# Editing a minibinder against a Nocardioides ester cyclase

Our target was an ester cyclase from Nocardioides.

Target sequence: MAQSCDAAGRPSLLAWRDIPTFTKEGIMTDTREAFDGLTQAFNKHDRPAIADGYSQQVIVSSPDGTFEGREAATAYVDDFLDAFPDLTVNVWSKITSGDLVCDEWTLTGTNTGPLSLPDGSTLPATGKRVEVRGCDIAVMEDGHVISHRMYFDNADLFRQLGMAS

Starting binder: SKPDYVLELTSPSGSKVRIEGTPVTSEQVTIILKNYKAALKAALAAGATKGEFEKNVDEDKLTPEQQKLLDEVEDLVEKIKSN

The predicted pose of the binder on its target:
């Protein structure tokens, strides 16, 4: 384990000590910086960092279902990274207030990896490029996402992949 | 790096809302500025006295409509500050 965890399973506070202001409330309640870190980890395809961005008790909700806990949430995100090895999200508008984040994004990628389907099967890559708009509503707690609601048009995504007519 | 547009509004009770925009299309610029205008009008009507707006953009690239919206946003911010 590269860093120790407290009793709640969170990373140690050592990383927090490197922040120069020492305004603990600003760091612990700066929802913008914490959520930006998750977005950056997603765009770097940094799977350990994505997992660390989620609470152990996170609930993710999307058009594909509800995913409870860090492991299920991370597996869901990993399915997108697997299907689209060049996947990028552009968050072009973001609203923060207290522990709440709402953002608007455009997600782009080329389907060159296997597609995971809800029934547990996989399909070969289609080679199709996608561009999907969406938004998130997220709740932060102690620098981690505890609730992450994703809204995007799944029918549009599958149509772009050539799978809906 | 810095967002292209930042609006921060503080309610009379001290609650803060921060809205950041980093558009990549002209349509998104227009949407952001219209939303900032709407948010500022609502804040002014609610009695806000603290508002900050930051821009990190090349204004020469804005359409005339976008420049007008930007000017209106800046005017509303000044009204809030003078409230």
């Amino acid at each position: 384990m590269a860093q120790s965890c407290d009793a709640a399973g969170r990373p140690s506070l050592l990383a927090w000590r490197d922040i120069p202001t020492f305004t603990k409330e600003g760091i612990m309640t700066d929802t913008r910086e914490a959520f930006d870190g998750l977005t950056q980890a997603f765009n770097k395809h940094d799977r350990p960092a994505i997992a660390d961005g989620y609470s152990q008790q996170v609930i993710v909700s999307s058009p594909d279902g509800t995913f409870e806990g860090r492991e299920a949430a991370t597996a869901y995100v990993d399915d997108f990274l697997d299907a689209f090895p060049d996947l990028t999200v552009n968050v072009w508008s973001k609203i923060t207030s207290g522990d709440l984040v709402c953002d608007e994004w455009t997600l782009t990628g080329t389907n060159t990896g296997p597609l995971s389907l809800p029934d547990g099967s996989t399909l070969p890559a289609t080679g199709k490029r996608v561009e999907v708009r969406g938004c998130d509503i997220a709740v932060m707690e102690d620098g981690h996402v505890i609730s992450h609601r994703m809204y995007f048009d799944n029918a549009d995504l599958f149509r772009q992949l050539g799978m809906a007519s | 790096s810095k967002p292209d547009y930042v609006l921060e509004l503080t309610s009379p009770s001290g609650s803060k809302v921060r809205i950041e925009g980093t558009p990549v299309t002209s349509e998104q610029v227009t949407i952001i500025l219209k939303n900032y205008k709407a948010a500022l009008k609502a804040a002014l009507a609610a009695g806000a006295t603290k508002g900050e707006f930051e821009k990190n953009v090349d204004e020469d690239k804005l359409t005339p409509e976008q420049q007008k919206l930007l000017d209106e946003v800046e005017d509303l911010v000044e009204k809030i500050k003078s409230n």

Every structure and outcome I describe was computed, and none was measured.

## Round 1: Q28V

For the Q28V variant, the model predicted weaker binding. Binder position 28, in the first helix, lay against the target's W92. Valine kept that contact, but the binder shifted. Perhaps a short, branched side chain suited this helical site less than glutamine did.

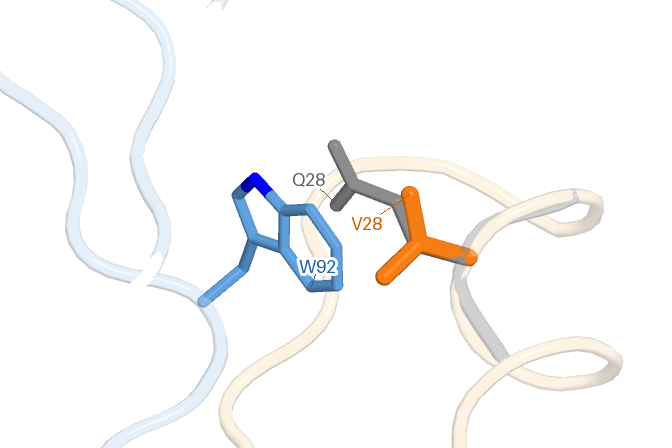
Q28V beside target W92, with the old side chain gray, the new one orange and the target's residues blue. Throughout, dashed lines are the polar contacts of just the one model drawn; some don't hold up in repeat predictions, and the text doesn't count them.

## Round 2: V6P

Status of V6P: predicted affinity fell far below the working design's. V6, in the binder's first strand, had no lasting target contact, yet proline left no reliable docking arrangement. Proline lacks a backbone NH, so I suspect it disrupted the binder's own sheet.

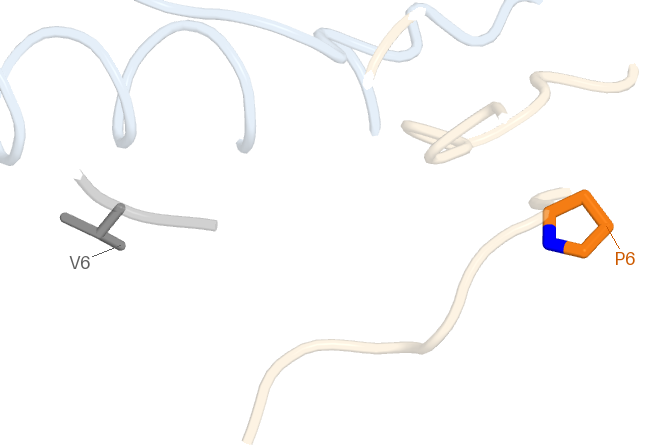
V6P overlaid on the earlier pose, with no target residue near enough to show.

## Round 3: E20M

The short version for E20M: likely worse binding. E20, in the binder's second strand, formed a salt bridge with target R32, despite lying near the acidic D36. Methionine kept the backbone hydrogen bond to target K94 and leaned on that residue, but gave up the salt bridge, probably the main cost. Binder K16 also lost its backbone hydrogen bond to target S97.

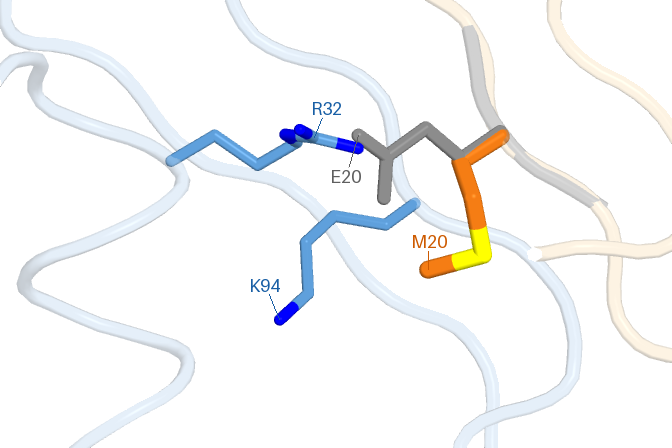
E20M with target R32 and K94.

## Round 4: E20Y

Here's my read on E20Y: probably a loss in affinity. Tyrosine kept the backbone bond and rested against target R32, K94 and T96, while binder R18 no longer sat close to R32's charge. Both replacements lacked the salt bridge, suggesting that negative charge mattered more here than extra packing.

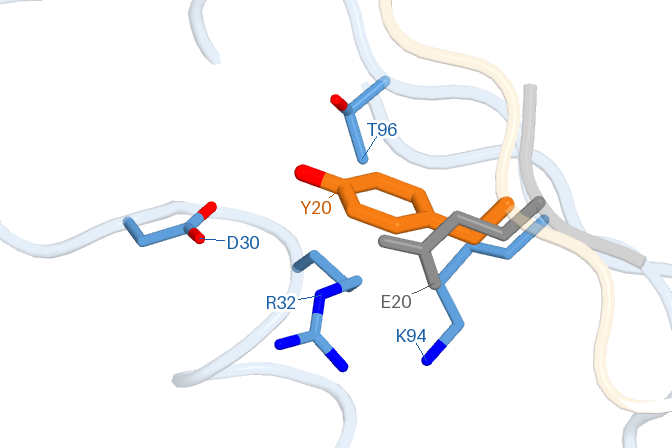
E20Y with target D30, R32, K94 and T96.

## Round 5: R18L/E20Y/I32V

With R18L/E20Y/I32V, the interface was predicted to bind worse. These edits replaced both charged binder residues facing target R32 and shortened a helix residue touching target W92. No dependable pose emerged. E20Y had already hurt alone, but this round could not apportion the blame.

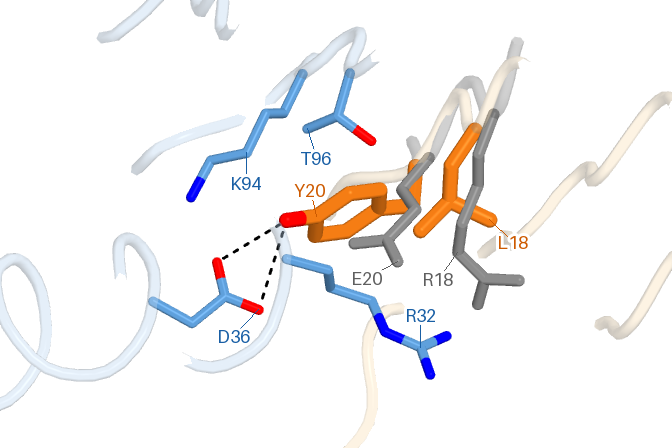
R18L and E20Y with target R32, D36, K94 and T96.

## Round 6: I19F

Status of I19F: predicted affinity improved, and the edit entered the working design. Binder position 19, in the second strand, touched target I95 both before and after. My inference is that the larger ring covered this hydrophobic side chain more fully.

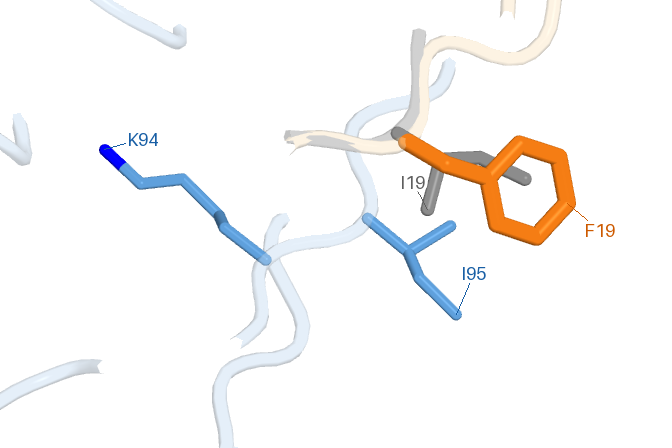
I19F with target K94 and I95.

## Round 7: R18L

The short version for R18L: likely much worse binding. R18, also in the second strand, had paired backbones with target T96 and lain against R32, positive beside positive. Leucine removed that repulsion, yet the model could not place the binder with confidence. The contacts did not explain why.

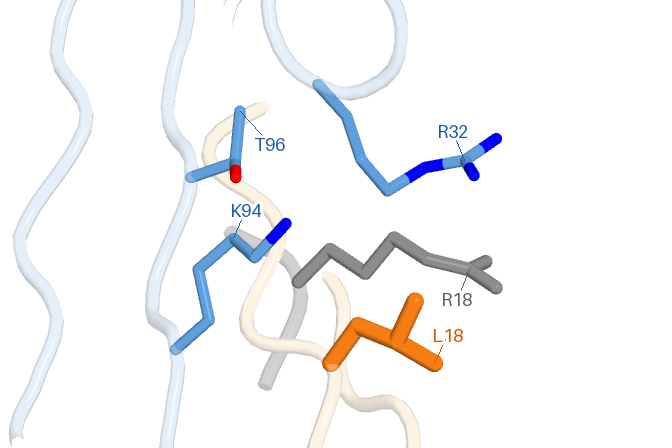
R18L overlaid on the earlier pose, with target R32, K94 and T96.

## Round 8: R18D

My read on R18D: probably a large loss in affinity. Aspartate might have attracted target R32, but again no trustworthy pose appeared. It is short and a poor strand former, which may have outweighed its complementary charge.

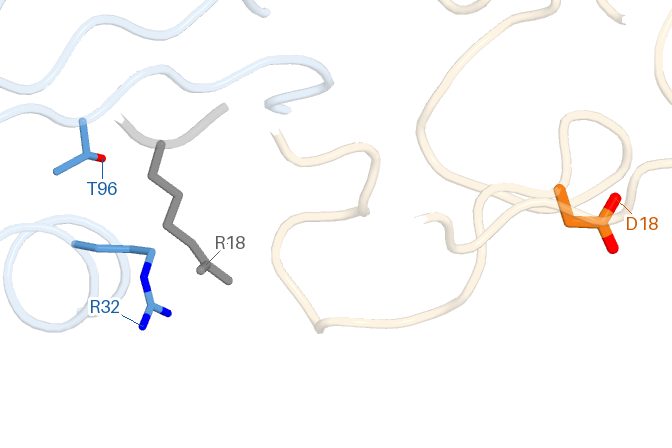
R18D overlaid on the earlier pose, with target R32 and T96.

## Round 9: K16R

For K16R, predicted binding was essentially unchanged, so we kept lysine. In the binder's second strand, arginine preserved the backbone hydrogen bond to target S97, along with a long, positive side chain.

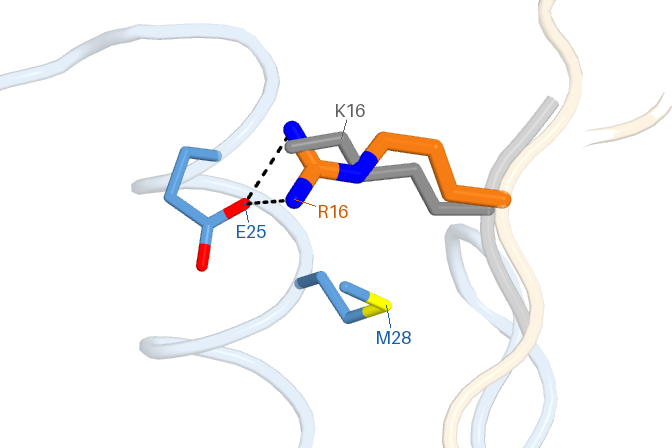
K16R with target E25 and M28.

## Round 10: V24A

Status of V24A: predicted affinity held about level, and valine stayed. This binder loop residue had rested on target N90, which alanine only grazed. Binder T22 also lost a hydrogen bond to the backbone of target V91. Apparently neither contact contributed much.

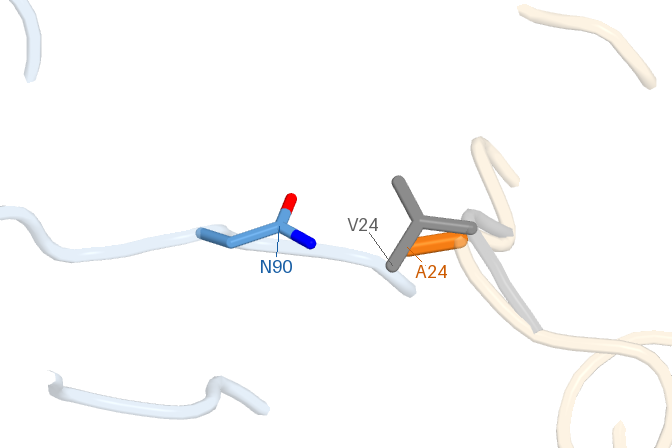
V24A with target N90, the old binder overlaid on the new pose.

## Round 11: R18W

The short version for R18W: likely better binding, so we carried it forward. Tryptophan kept the backbone pairing with target T96 and lay against R32 without charge repulsion. Binder V17 gained contact with target S97, while T22 lost its bond to V91. An aromatic ring can suit an arginine neighbor, and given leucine's result, removing the charge was evidently not enough.

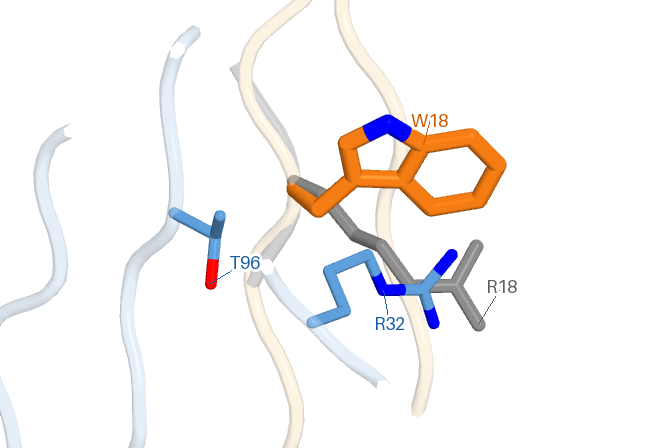
R18W with target R32 and T96, the old binder overlaid on the new pose.

## Round 12: W18R/V24K/K81Q

Here's my read on W18R/V24K/K81Q: probably a loss in affinity. Arginine again put positive charge beside target R32. Binder K24 touched target N90 as valine had, and position 81, in the second helix, made no regular target contact either way. Undoing the previous gain was the plausible cause, though these edits came together.

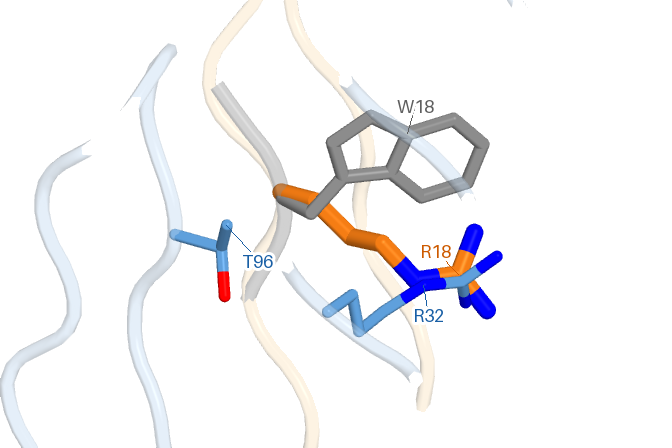
W18R with target R32 and T96.

## Round 13: Q28V

On the updated working design, Q28V was again predicted to bind worse. Valine still touched target W92, but its helix neighbors I31 and I32 no longer did. Binder W18 gained packing against target T96, apparently too little to compensate.

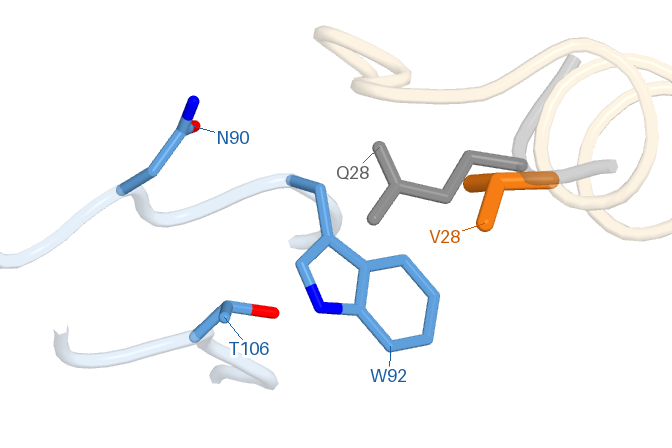
Q28V with target N90, W92 and T106.

## Round 14: Q28I

Status of Q28I: predicted affinity diminished. Isoleucine reached target W92, but binder I32 lost contact with it. Valine and isoleucine both branch next to the backbone, which may have disturbed how the helix settled onto that ring.

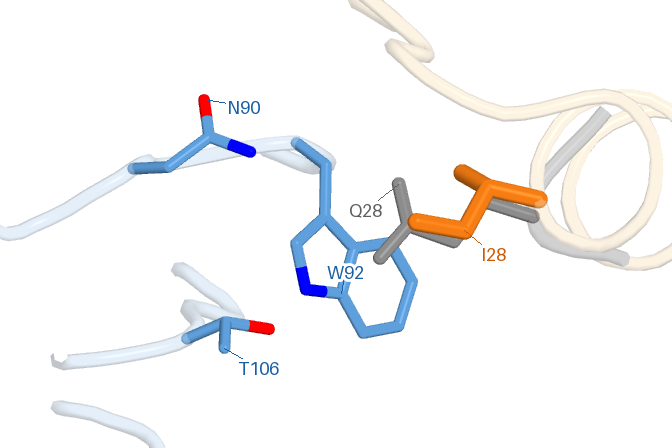
Q28I with target N90, W92 and T106.

## Round 15: K16Q

The short version for K16Q: likely far worse binding. The binder moved, and position 16 lost its hold on target S97, as did V17. Binder V24 also left target N90. Since arginine had been tolerated, positive charge or length may have mattered, though the contacts did not show how.

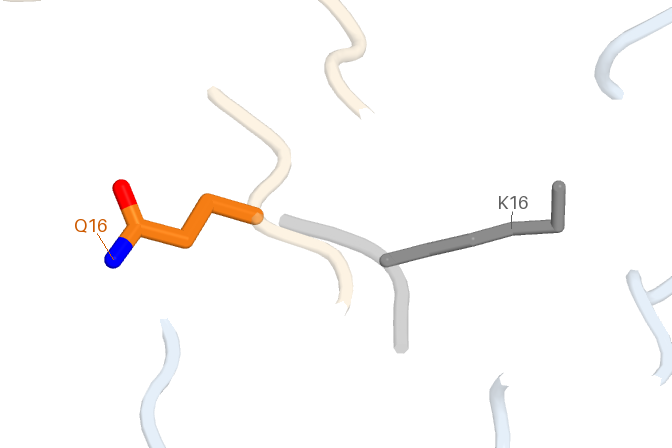
K16Q with the old binder overlaid on the new pose and no target residue near enough to show.

## Round 16: W18I

My read on W18I: probably no real difference in affinity, so tryptophan stayed. Isoleucine kept the contact with target R32 and the backbone bond to T96, although binder V17 slipped off S97. A ring was therefore not essential. Isoleucine favors strands more than leucine does, which might explain their different fates.

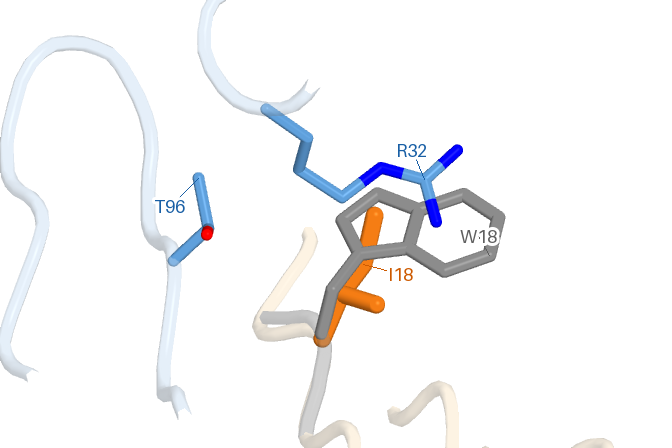
W18I with target R32 and T96, the old binder overlaid on the new pose.

## Round 17: V24K/N35L/S82K

For V24K/N35L/S82K, the model predicted stronger binding, and all three edits joined the working design. Binder K24 kept the contact with target N90. In the first helix, L35 brushed target S93 and I95, where asparagine had made no lasting contact. Position 82, in the second helix, remained off the interface. Binder W18 added packing on target T96, while K16 lost its bond to S97. Leucine may have extended the hydrophobic patch, but no single edit could be credited.

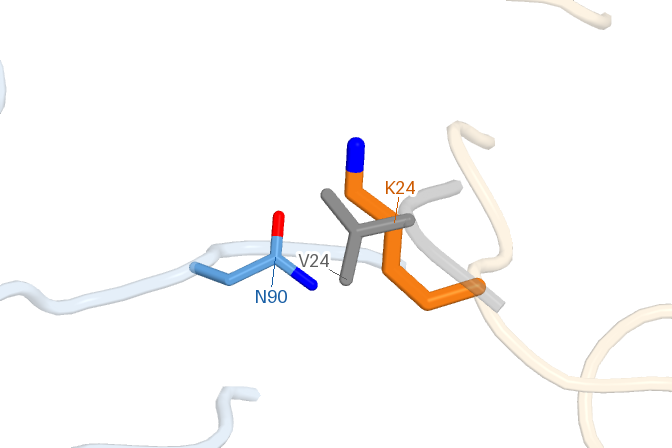
V24K with target N90.

## Round 18: W18R/F19I/T49N

Status of W18R/F19I/T49N: predicted affinity dropped steeply. Binder R18 brought like charge back beside target R32 and lost the packing on T96, though not the backbone bond. I19 still touched target I95, and loop position 49 stayed off the interface. Binder K16 regained its bond to target S97 as V17 lost contact there. Reversing two earlier gains probably explained the drop, although T49N was never tested alone.

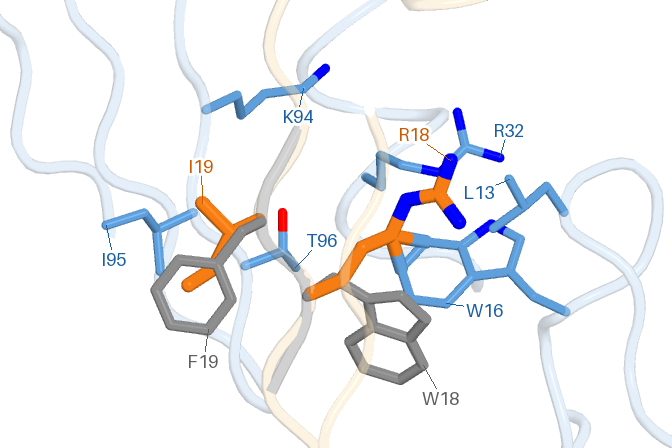
W18R and F19I with target residues including R32, K94, I95 and T96, the old binder overlaid on the new pose.

## The overall best design

The best design came from round 17 and carried R18W/I19F/V24K/N35L/S82K. It was predicted to bind far better than the starting binder, with a confidently modelled interface.

Final binder: SKPDYVLELTSPSGSKVWFEGTPKTSEQVTIILKLYKAALKAALAAGATKGEFEKNVDEDKLTPEQQKLLDEVEDLVEKIKKN

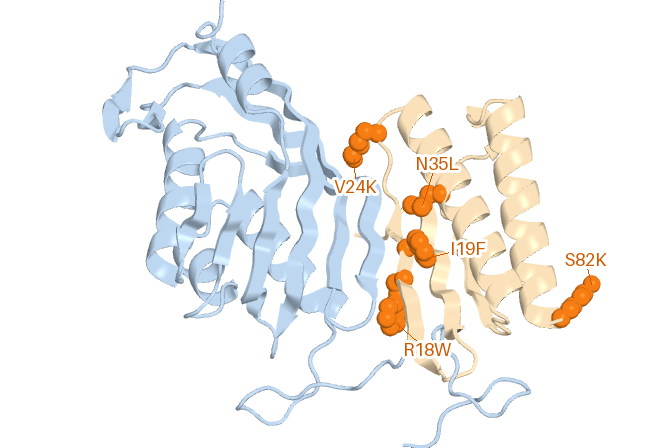
The final complex, with the target pale blue, the binder pale orange and the changed side chains as orange spheres.

## What this target wants

The predictions favored a binder strand running along the target's own, with binder positions 18, 20 and 22 pairing backbones with target T96, K94 and W92. In the best design, binder S15 also hydrogen-bonded to the backbone of target R17 and D18, and V17 rested on S97.

At binder position 18, facing target R32, they favored tryptophan or isoleucine over arginine, and strongly disfavored leucine and aspartate. Position 19 preferred phenylalanine against target I95. Position 20 preferred glutamate, which in the best design formed salt bridges with both R32 and K94. Position 16 did best with lysine or arginine, whereas position 24, beside target N90, was forgiving.

Finally, the predictions favored keeping binder Q28, I31 and I32 together on target W92. They argued against valine or isoleucine at 28, the uncharged replacements tried at 16 and 20, and proline at position 6 in the binder's first strand.